Target, a glutaredoxin domain-containing protein from Gracilibacillus: MEKQQIDIYISNNCNESNEAIDYLTQRNIDFSIKNISQHKEYLYELHQQEIYITPAIIIDKNHQILGFQQNKITELIKA

Starting design, a 75-residue minibinder: GEEDYRTFSFRDPEDPDKYYALRMNDKTKIAKLIDYNNGKKIEAKADDKAFKEILEIAEKHGGDEALEALEEFLQ

Predicted starting complex, target first:
Amino acid sequence: MEKQQIDIYISNNCNESNEAIDYLTQRNIDFSIKNISQHKEYLYELHQQEIYITPAIIIDKNHQILGFQQNKITELIKA
Amino acid sequence: GEEDYRTFSFRDPEDPDKYYALRMNDKTKIAKLIDYNNGKKIEAKADDKAFKEILEIAEKHGGDEALEALEEFLQ
Repeated sequence: MEKQQIDIYISNNCNESNEAIDYLTQRNIDFSIKNISQHKEYLYELHQQEIYITPAIIIDKNHQILGFQQNKITELIKA
Repeated sequence: GEEDYRTFSFRDPEDPDKYYALRMNDKTKIAKLIDYNNGKKIEAKADDKAFKEILEIAEKHGGDEALEALEEFLQ
């Protein structure tokens, strides 16, 4: 069984972050939430990768989806 | 440190899948623009030729807040 490691980085007061969480949940996808507004260490994780946009979905530490992009989620994430 | 940076992100108004980020360090006066659609990164001070390219990208691709901040470095 292949399982993808999926992390979503979000910020407070971000409608697009909420939309991404809702979509992943509706697709029954297992994912971990990393809130950069509540936990500075998650912000630093993104900045080490030069990512300055939320939501940011990191798949198996080698693919990234910046912003809420349903077509890329469907393409790269297997539910 | 991170407290010295202002960060802006913006999307092209005609193509919302095109994302950009601008990082500005108020102590060093270095600006760095990232175009996530092609991986291009431009780092420049106000007196570098490349700074004009950063300005043009922000103006062309809907980065109004970023453009205002960049213009502060020219003054």

The site on the target takes in the loop residues E50, I51, Y52 and I53, the strand residues Q64 and L66, the loop G67, F68 and Q69, and E16 on a helix. The binder faces it mainly with its strands. Every structure here is a computer model, and every binding outcome is a prediction drawn from such models, with nothing measured.

Each trial mutates the binder and is judged against the incumbent, the best design so far.

## Trial 1: positions 2 and 9

Problem: The mutations are E to R at position 2, a loop residue that hydrogen-bonds to and rests against target H47, and S to Y at position 9, which grazes target Y52 and I53 from the first strand. Is predicted binding improved?

Solution: No, it regresses sharply, and the starting design stays. No reliable pose emerges. The charge reversal or the much larger ring could be responsible.

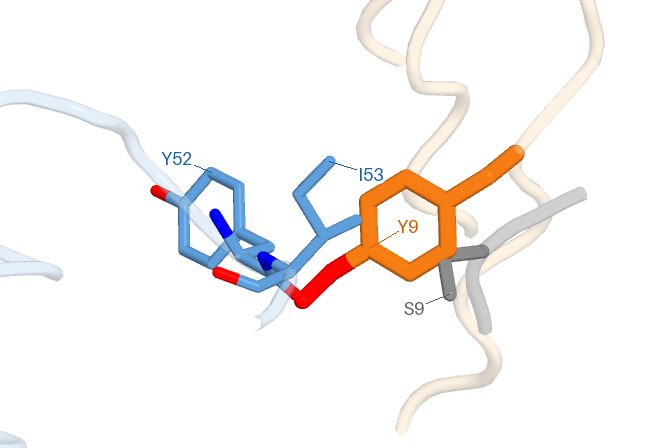
S to Y at position 9 beside target Y52 and I53, with the old side chain gray, the new one orange and target residues blue. Dashes in these pictures mark polar contacts in a single prediction; the description keeps to bonds found in a majority of the models.

## Trial 2: positions 20, 32 and 34

Problem: Y to F at position 20 alters a second-strand residue that brushes target I53. On the third strand, K to R at position 32 replaces a salt bridge partner of target E50, and I to H at position 34 replaces a contact with target Y52. Does the variant at least match the incumbent?

Solution: No, predicted binding falls short, and the placement is uncertain. Arginine keeps the charge, so polar histidine beside the target's ring is one suspect.

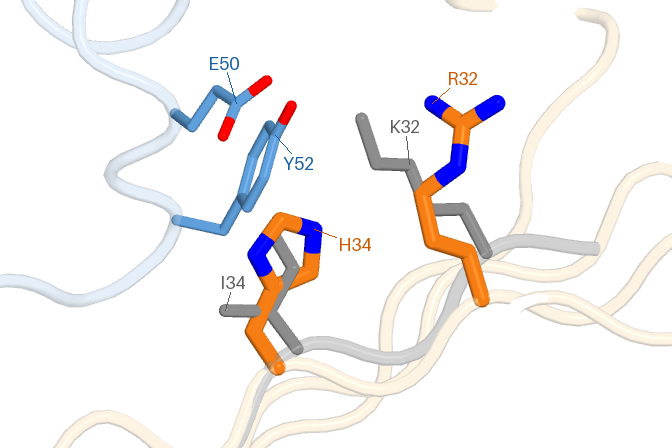
I to H at position 34 and K to R at position 32, with target E50 and Y52.

## Trial 3: positions 2, 19 and 41

Problem: E to D at position 2 shortens the contact with target H47. Y to F at position 19 changes a second-strand residue that hydrogen-bonds to target E16 and lies against I53, L66 and G67. K to Y at position 41 replaces a fourth-strand lysine paired with target E50. Does this cost any binding?

Solution: Yes, the predicted loss is large, with no dependable pose. Removing a hydroxyl and a positive charge together may leave the target's two glutamates poorly partnered.

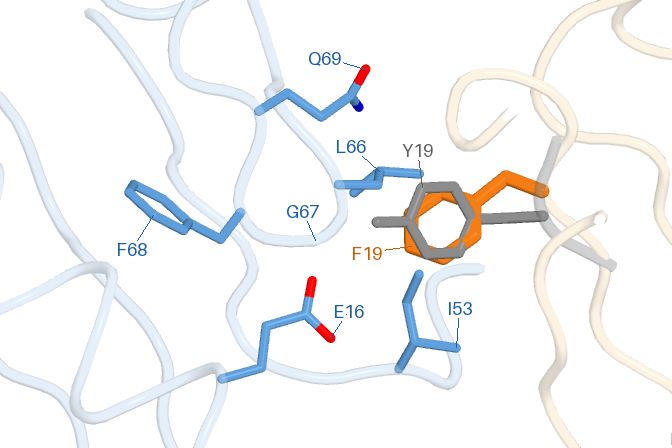
Y to F at position 19, with target E16, I53, L66 and G67.

## Trial 4: positions 17, 21 and 23

Problem: D to S at position 17 alters a loop residue skimming target Q69. A to G at position 21 and R to I at position 23 replace second-strand residues that both touch target Y52. Is this a gain-of-affinity combination?

Solution: No, predicted affinity drops steeply, and the complex cannot be modeled with confidence. Glycine removes a methyl group and can loosen a strand, so support for target Y52 may suffer.

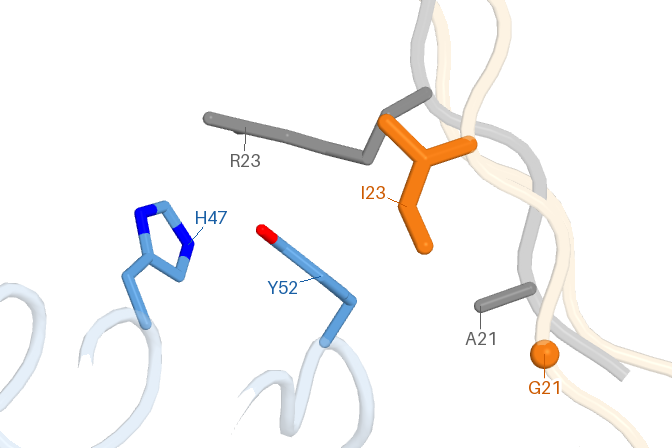
R to I at position 23 and A to G at position 21, with target H47 and Y52.

## Trial 5: positions 2 and 20

Problem: My budget covers only variants that improve binding. Does E to Y at position 2, the contact with target H47, qualify together with Y to E at position 20, which brushes target I53?

Solution: It doesn't; predicted binding is flat, and the incumbent stays. Binder Y2 lies against target K40, L43 and Y44, while binder E20 still only brushes I53. Elsewhere, binder R23 gains a hydrogen bond to target Y52 and binder Y19 loses its bond to target E16. Gains and losses may cancel.

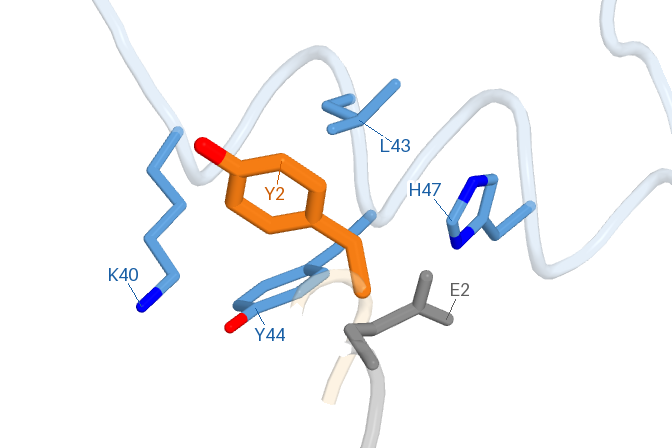
E to Y at position 2, with target K40, L43, Y44 and H47.

## Trial 6: positions 17, 19 and 23

Problem: The mutations are D to N at position 17, which skims target Q69; Y to M at position 19, which contacts target E16, I53, L66 and G67; and R to K at position 23, which leans on target Y52. Would binding be unaffected?

Solution: No, it is predicted to rise, and this variant becomes the incumbent. Binder N17 settles against target Q69, and binder M19 keeps only the hydrophobic contacts with target I53 and L66. Binder K23 still leans on target Y52, now hydrogen-bonds to it, and forms a salt bridge with E50.

Binder I34 also reaches target E50, although binder K32 loses its bridge there and binder E2 leaves target H47. Lysine's double role plausibly helps, but the three mutations share the credit.

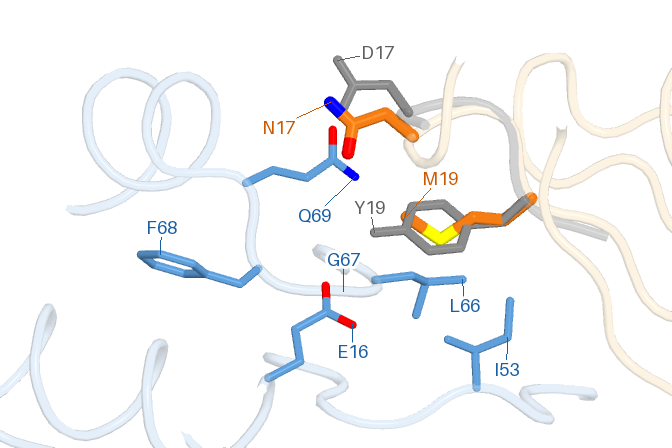
Y to M at position 19 and D to N at position 17, with target E16, I53, L66 and Q69.

## Trial 7: positions 23 and 34

Problem: K to W at position 23 and I to Q at position 34 replace two residues that each contact target E50 and Y52. Does predicted binding improve?

Solution: No, it is far weaker, with no trustworthy pose. Tryptophan cannot form lysine's salt bridge and glutamine is more polar than isoleucine, so either could unsettle this patch.

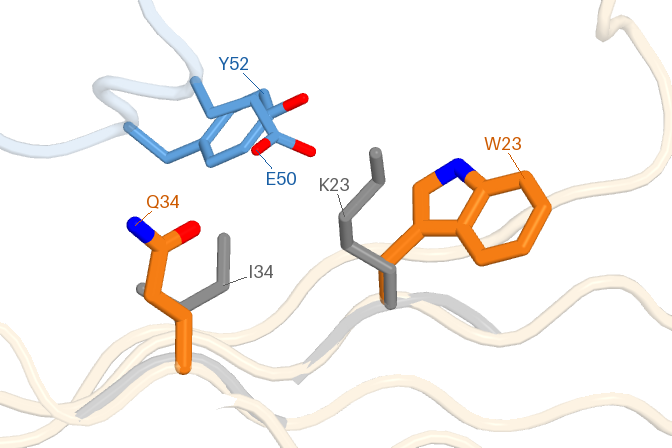
K to W at position 23 and I to Q at position 34, overlaid on the earlier pose with target E50 and Y52.

## Trial 8: position 21

Problem: I need a binder at least as good as the incumbent. Does A to I at position 21, which sits against target Y52, clear that bar?

Solution: No, predicted binding falls far short, and no convincing pose is found. This mutation alone is responsible. Alanine probably fits a space beside the target's ring that is too tight for a branched side chain.

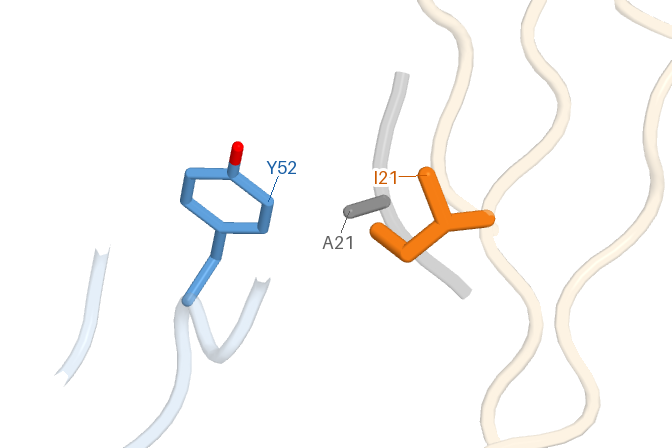
A to I at position 21, with target Y52.

## Trial 9: positions 20, 21 and 36

Problem: Y to F at position 20, near target I53, joins A to I at position 21, against target Y52, and Y to N at position 36. That loop tyrosine hydrogen-bonds to the backbone of target E50 and Y52 and covers I53 and L66. Is there a cost in binding?

Solution: Yes, a heavy predicted one, and the pose is unresolved. Isoleucine at position 21 is damaging on its own, so this says little about the other two mutations.

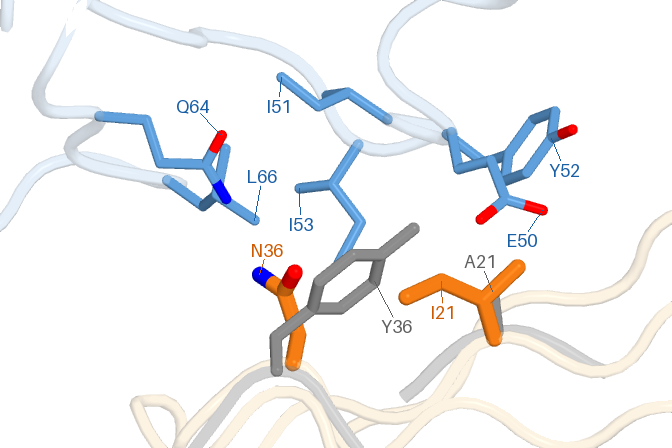
Y to N at position 36 and A to I at position 21, overlaid on the earlier pose with target E50, Y52, I53 and L66.

## Trial 10: positions 7 and 34

Problem: T to W at position 7 enlarges a first-strand residue touching target Y52, and I to K at position 34 replaces a contact with target E50 and Y52. Does the pair gain affinity?

Solution: No, predicted affinity is much reduced. Binder W7 reaches target L43, H47 and Y52, binder K34 forms a salt bridge with target E50, and binder Y5 hydrogen-bonds to target H47. These additions do not explain the decline. Position 34 leaving target Y52, or binder N17 leaving target Q69, may contribute.

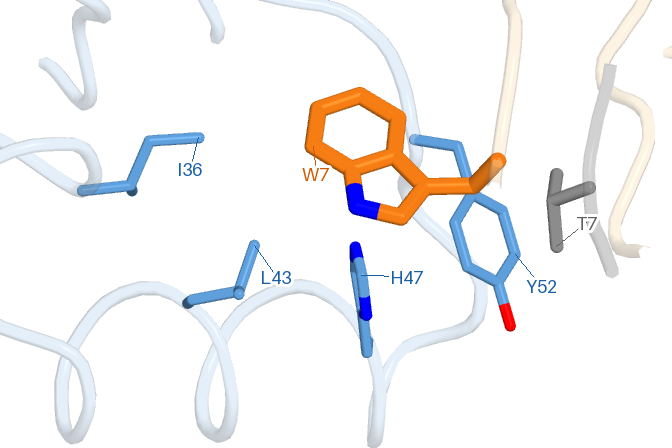
T to W at position 7, with target L43, H47 and Y52.

## Trial 11: positions 7, 9 and 34

Problem: The mutations are T to K at position 7, against target Y52; S to L at position 9, grazing target Y52 and I53; and I to H at position 34, against target E50 and Y52. Do they earn a place in a budget reserved for improvements?

Solution: They don't; predicted binding plunges, and the placement is unreliable. Added bulk and polarity around target Y52 may be too much together.

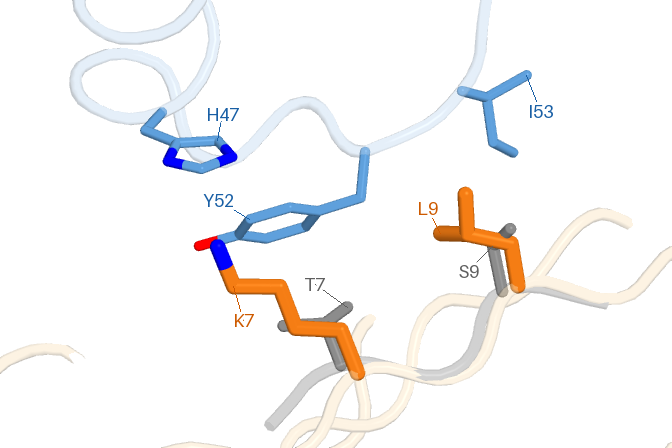
S to L at position 9 and T to K at position 7, overlaid on the earlier pose with target H47, Y52 and I53.

## Trial 12: positions 3, 19 and 34

Problem: E to D at position 3 alters a loop residue with no steady target contact. M to Y at position 19 restores the original side chain beside target I53 and L66, and I to V at position 34 trims a contact with target E50 and Y52. Is binding left unaffected?

Solution: No, it is predicted to drop greatly, with no well-defined pose. The starting design accommodates tyrosine at position 19, so the shorter valine is a suspect, though an unproven one.

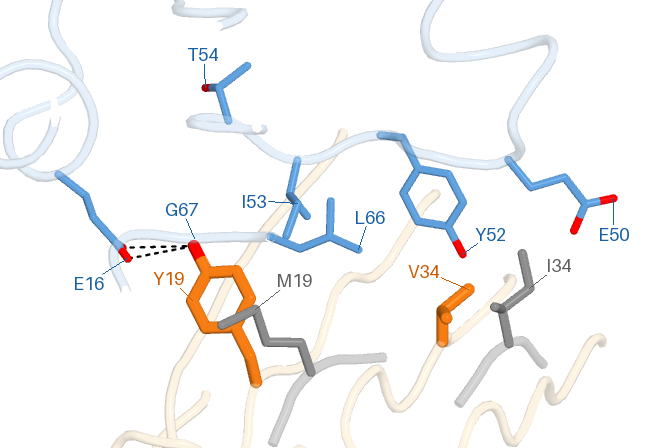
M to Y at position 19 and I to V at position 34, with target E50, Y52, I53 and L66.

## Trial 13: positions 23 and 36

Problem: K to L at position 23 replaces a partner of target E50 and Y52. Y to M at position 36 replaces the residue that bonds to their backbone and covers target I53 and L66. Is the variant an improvement?

Solution: No, the prediction is a major regression, without a credible pose. Neither new side chain can donate a hydrogen bond, so the hold on the target's loop probably weakens.

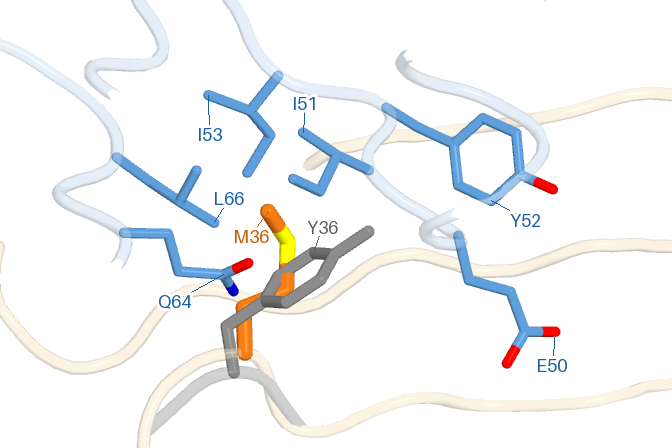
Y to M at position 36, overlaid on the earlier pose with target E50, Y52, I53 and L66.

## Trial 14: positions 17, 21 and 41

Problem: The mutations are N to D at position 17, against target Q69; A to V at position 21, against target Y52; and K to L at position 41, salt-bridged to target E50. Does the variant meet the incumbent's standard?

Solution: No, predicted binding is far below it, and the pose is in doubt. Valine may crowd target Y52, as isoleucine seems to at the same position. The lost positive charge could also matter.

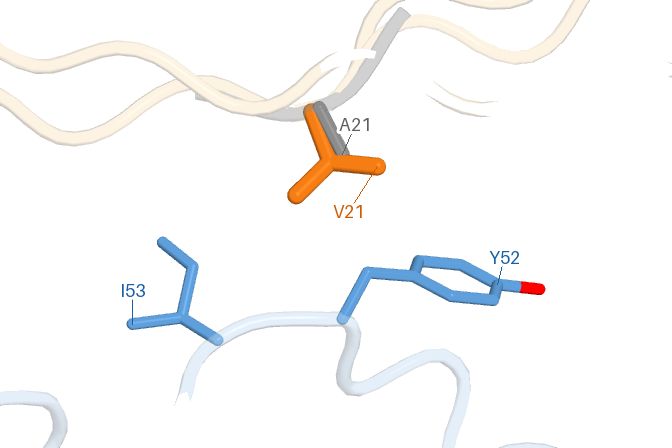
A to V at position 21, overlaid on the earlier pose with target Y52 and I53.

## Trial 15: position 7

Problem: T to V at position 7 swaps a hydroxyl for a methyl group in a residue touching target Y52. Does it cost any binding?

Solution: No, predicted binding gains, and this becomes the incumbent. Binder V7 keeps the contact, and binder K32 regains its salt bridge with target E50. Valine has nearly threonine's shape, so the benefit likely comes from a more hydrophobic surface against the ring, perhaps helped by valine's preference for strands.

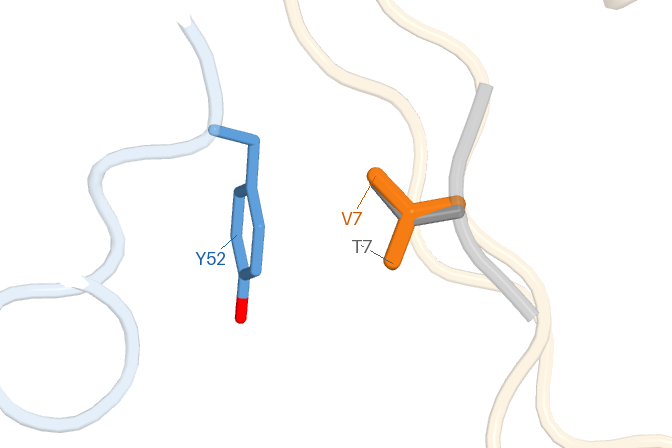
T to V at position 7, with target Y52.

## Trial 16: position 5

Problem: In the incumbent, binder Y5 on the first strand hydrogen-bonds to and rests on target Y52. Is Y to W at position 5 a gain-of-affinity mutation?

Solution: No, predicted affinity is essentially unchanged, and the incumbent stays. Binder W5 makes no lasting target contact, and binder I34 slips off target Y52. The tyrosine's contacts therefore appear dispensable.

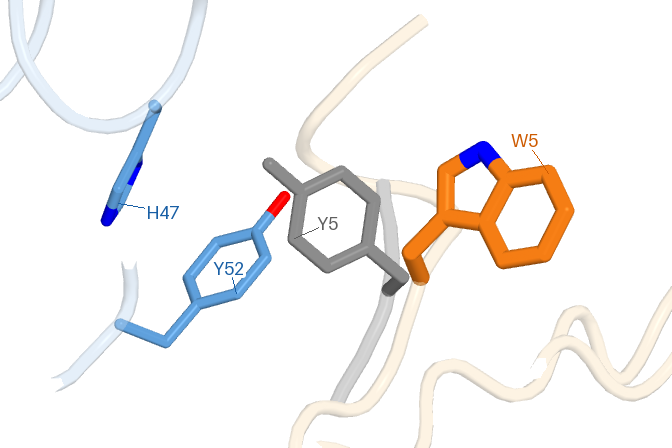
Y to W at position 5, with target H47 and Y52.

## Trial 17: positions 5 and 9

Problem: Y to W at position 5, a partner of target Y52, now comes with S to P at position 9, which in the incumbent rests on target I53. If I can fund only improvements, does the pair qualify?

Solution: It qualifies; predicted binding goes up, and the variant becomes the incumbent. Binder W5 again has no steady contact, binder I34 again leaves target Y52, and binder P9 only grazes target Y52 and I53.

Tryptophan alone is neutral, which points to proline, at least in this pairing. The contacts do not explain the gain, though proline may stiffen the backbone in a useful shape.

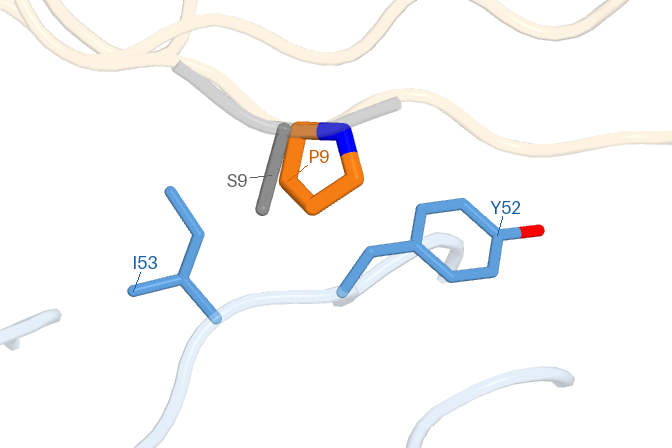
S to P at position 9, with target Y52 and I53.

## Trial 18: positions 9, 19 and 36

Problem: The mutations are P to A at position 9, grazing target Y52 and I53; M to I at position 19, against target I53 and L66; and Y to H at position 36, which touches those two and bonds to the backbone of target E50 and Y52. Would binding stay the same?

Solution: No, a large drop is predicted, and the incumbent stays. Binder A9 and I19 keep their predecessors' contacts. Binder H36 retains the bond to target E50 and the contact with L66, but loses Y52 and I53. The smaller ring may be unable to span the site, although losing proline could also contribute.

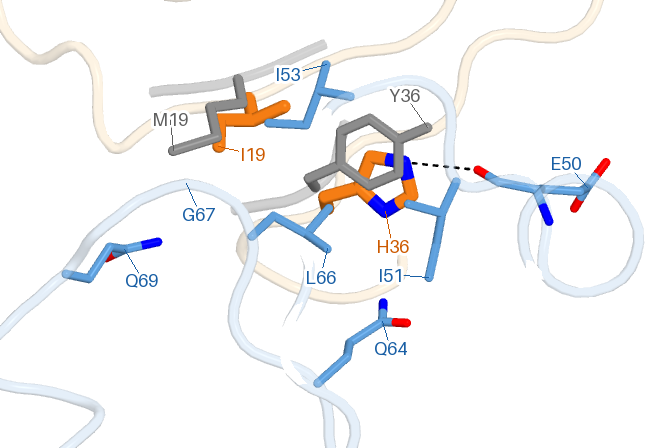
Y to H at position 36 and M to I at position 19, with target E50, I53 and L66.

## The resulting design

The best design is the one from trial 17: GEEDWRVFPFRDPEDPNKMYALKMNDKTKIAKLIDYNNGKKIEAKADDKAFKEILEIAEKHGGDEALEALEEFLQ

It carries Y to W at position 5, T to V at position 7, S to P at position 9, D to N at position 17, Y to M at position 19 and R to K at position 23. Its interface is modeled with confidence, and its predicted binding is far better than the starting design's.

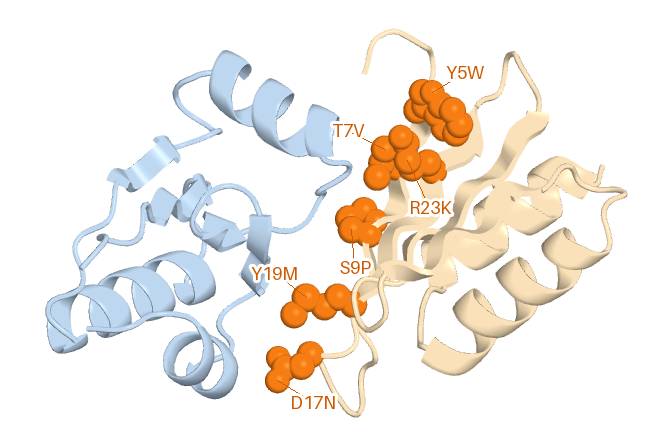
The final complex, with the target pale blue, the binder pale orange and side chains that differ from the start as orange spheres.

## What does this target want from a binder?

Around target Y52, the predictions favor compact nonpolar side chains: valine at binder position 7 and alanine at position 21, both supported by single mutations. Proline at position 9 is also favored, at least alongside tryptophan at position 5.

For the target's acidic residues, they favor positive partners. Binder K23, K32 and K41 pair with target E50, and binder R11 with target E16, although position 11 is never varied.

Target I53 and L66 are covered by binder M19 and Y36, and the tyrosine also hydrogen-bonds to the target's backbone. Binder N17 meets target Q69, and binder I34 rests on target E50. The evidence for these four comes only from combined mutations.

The predictions argue most directly against enlarging position 21. More tentatively, they disfavor bulky side chains at positions 7 and 9, replacing binder I34 or Y36, and removing the positive charge at position 23 or 41. Extra contacts alone are no guarantee of better predicted binding.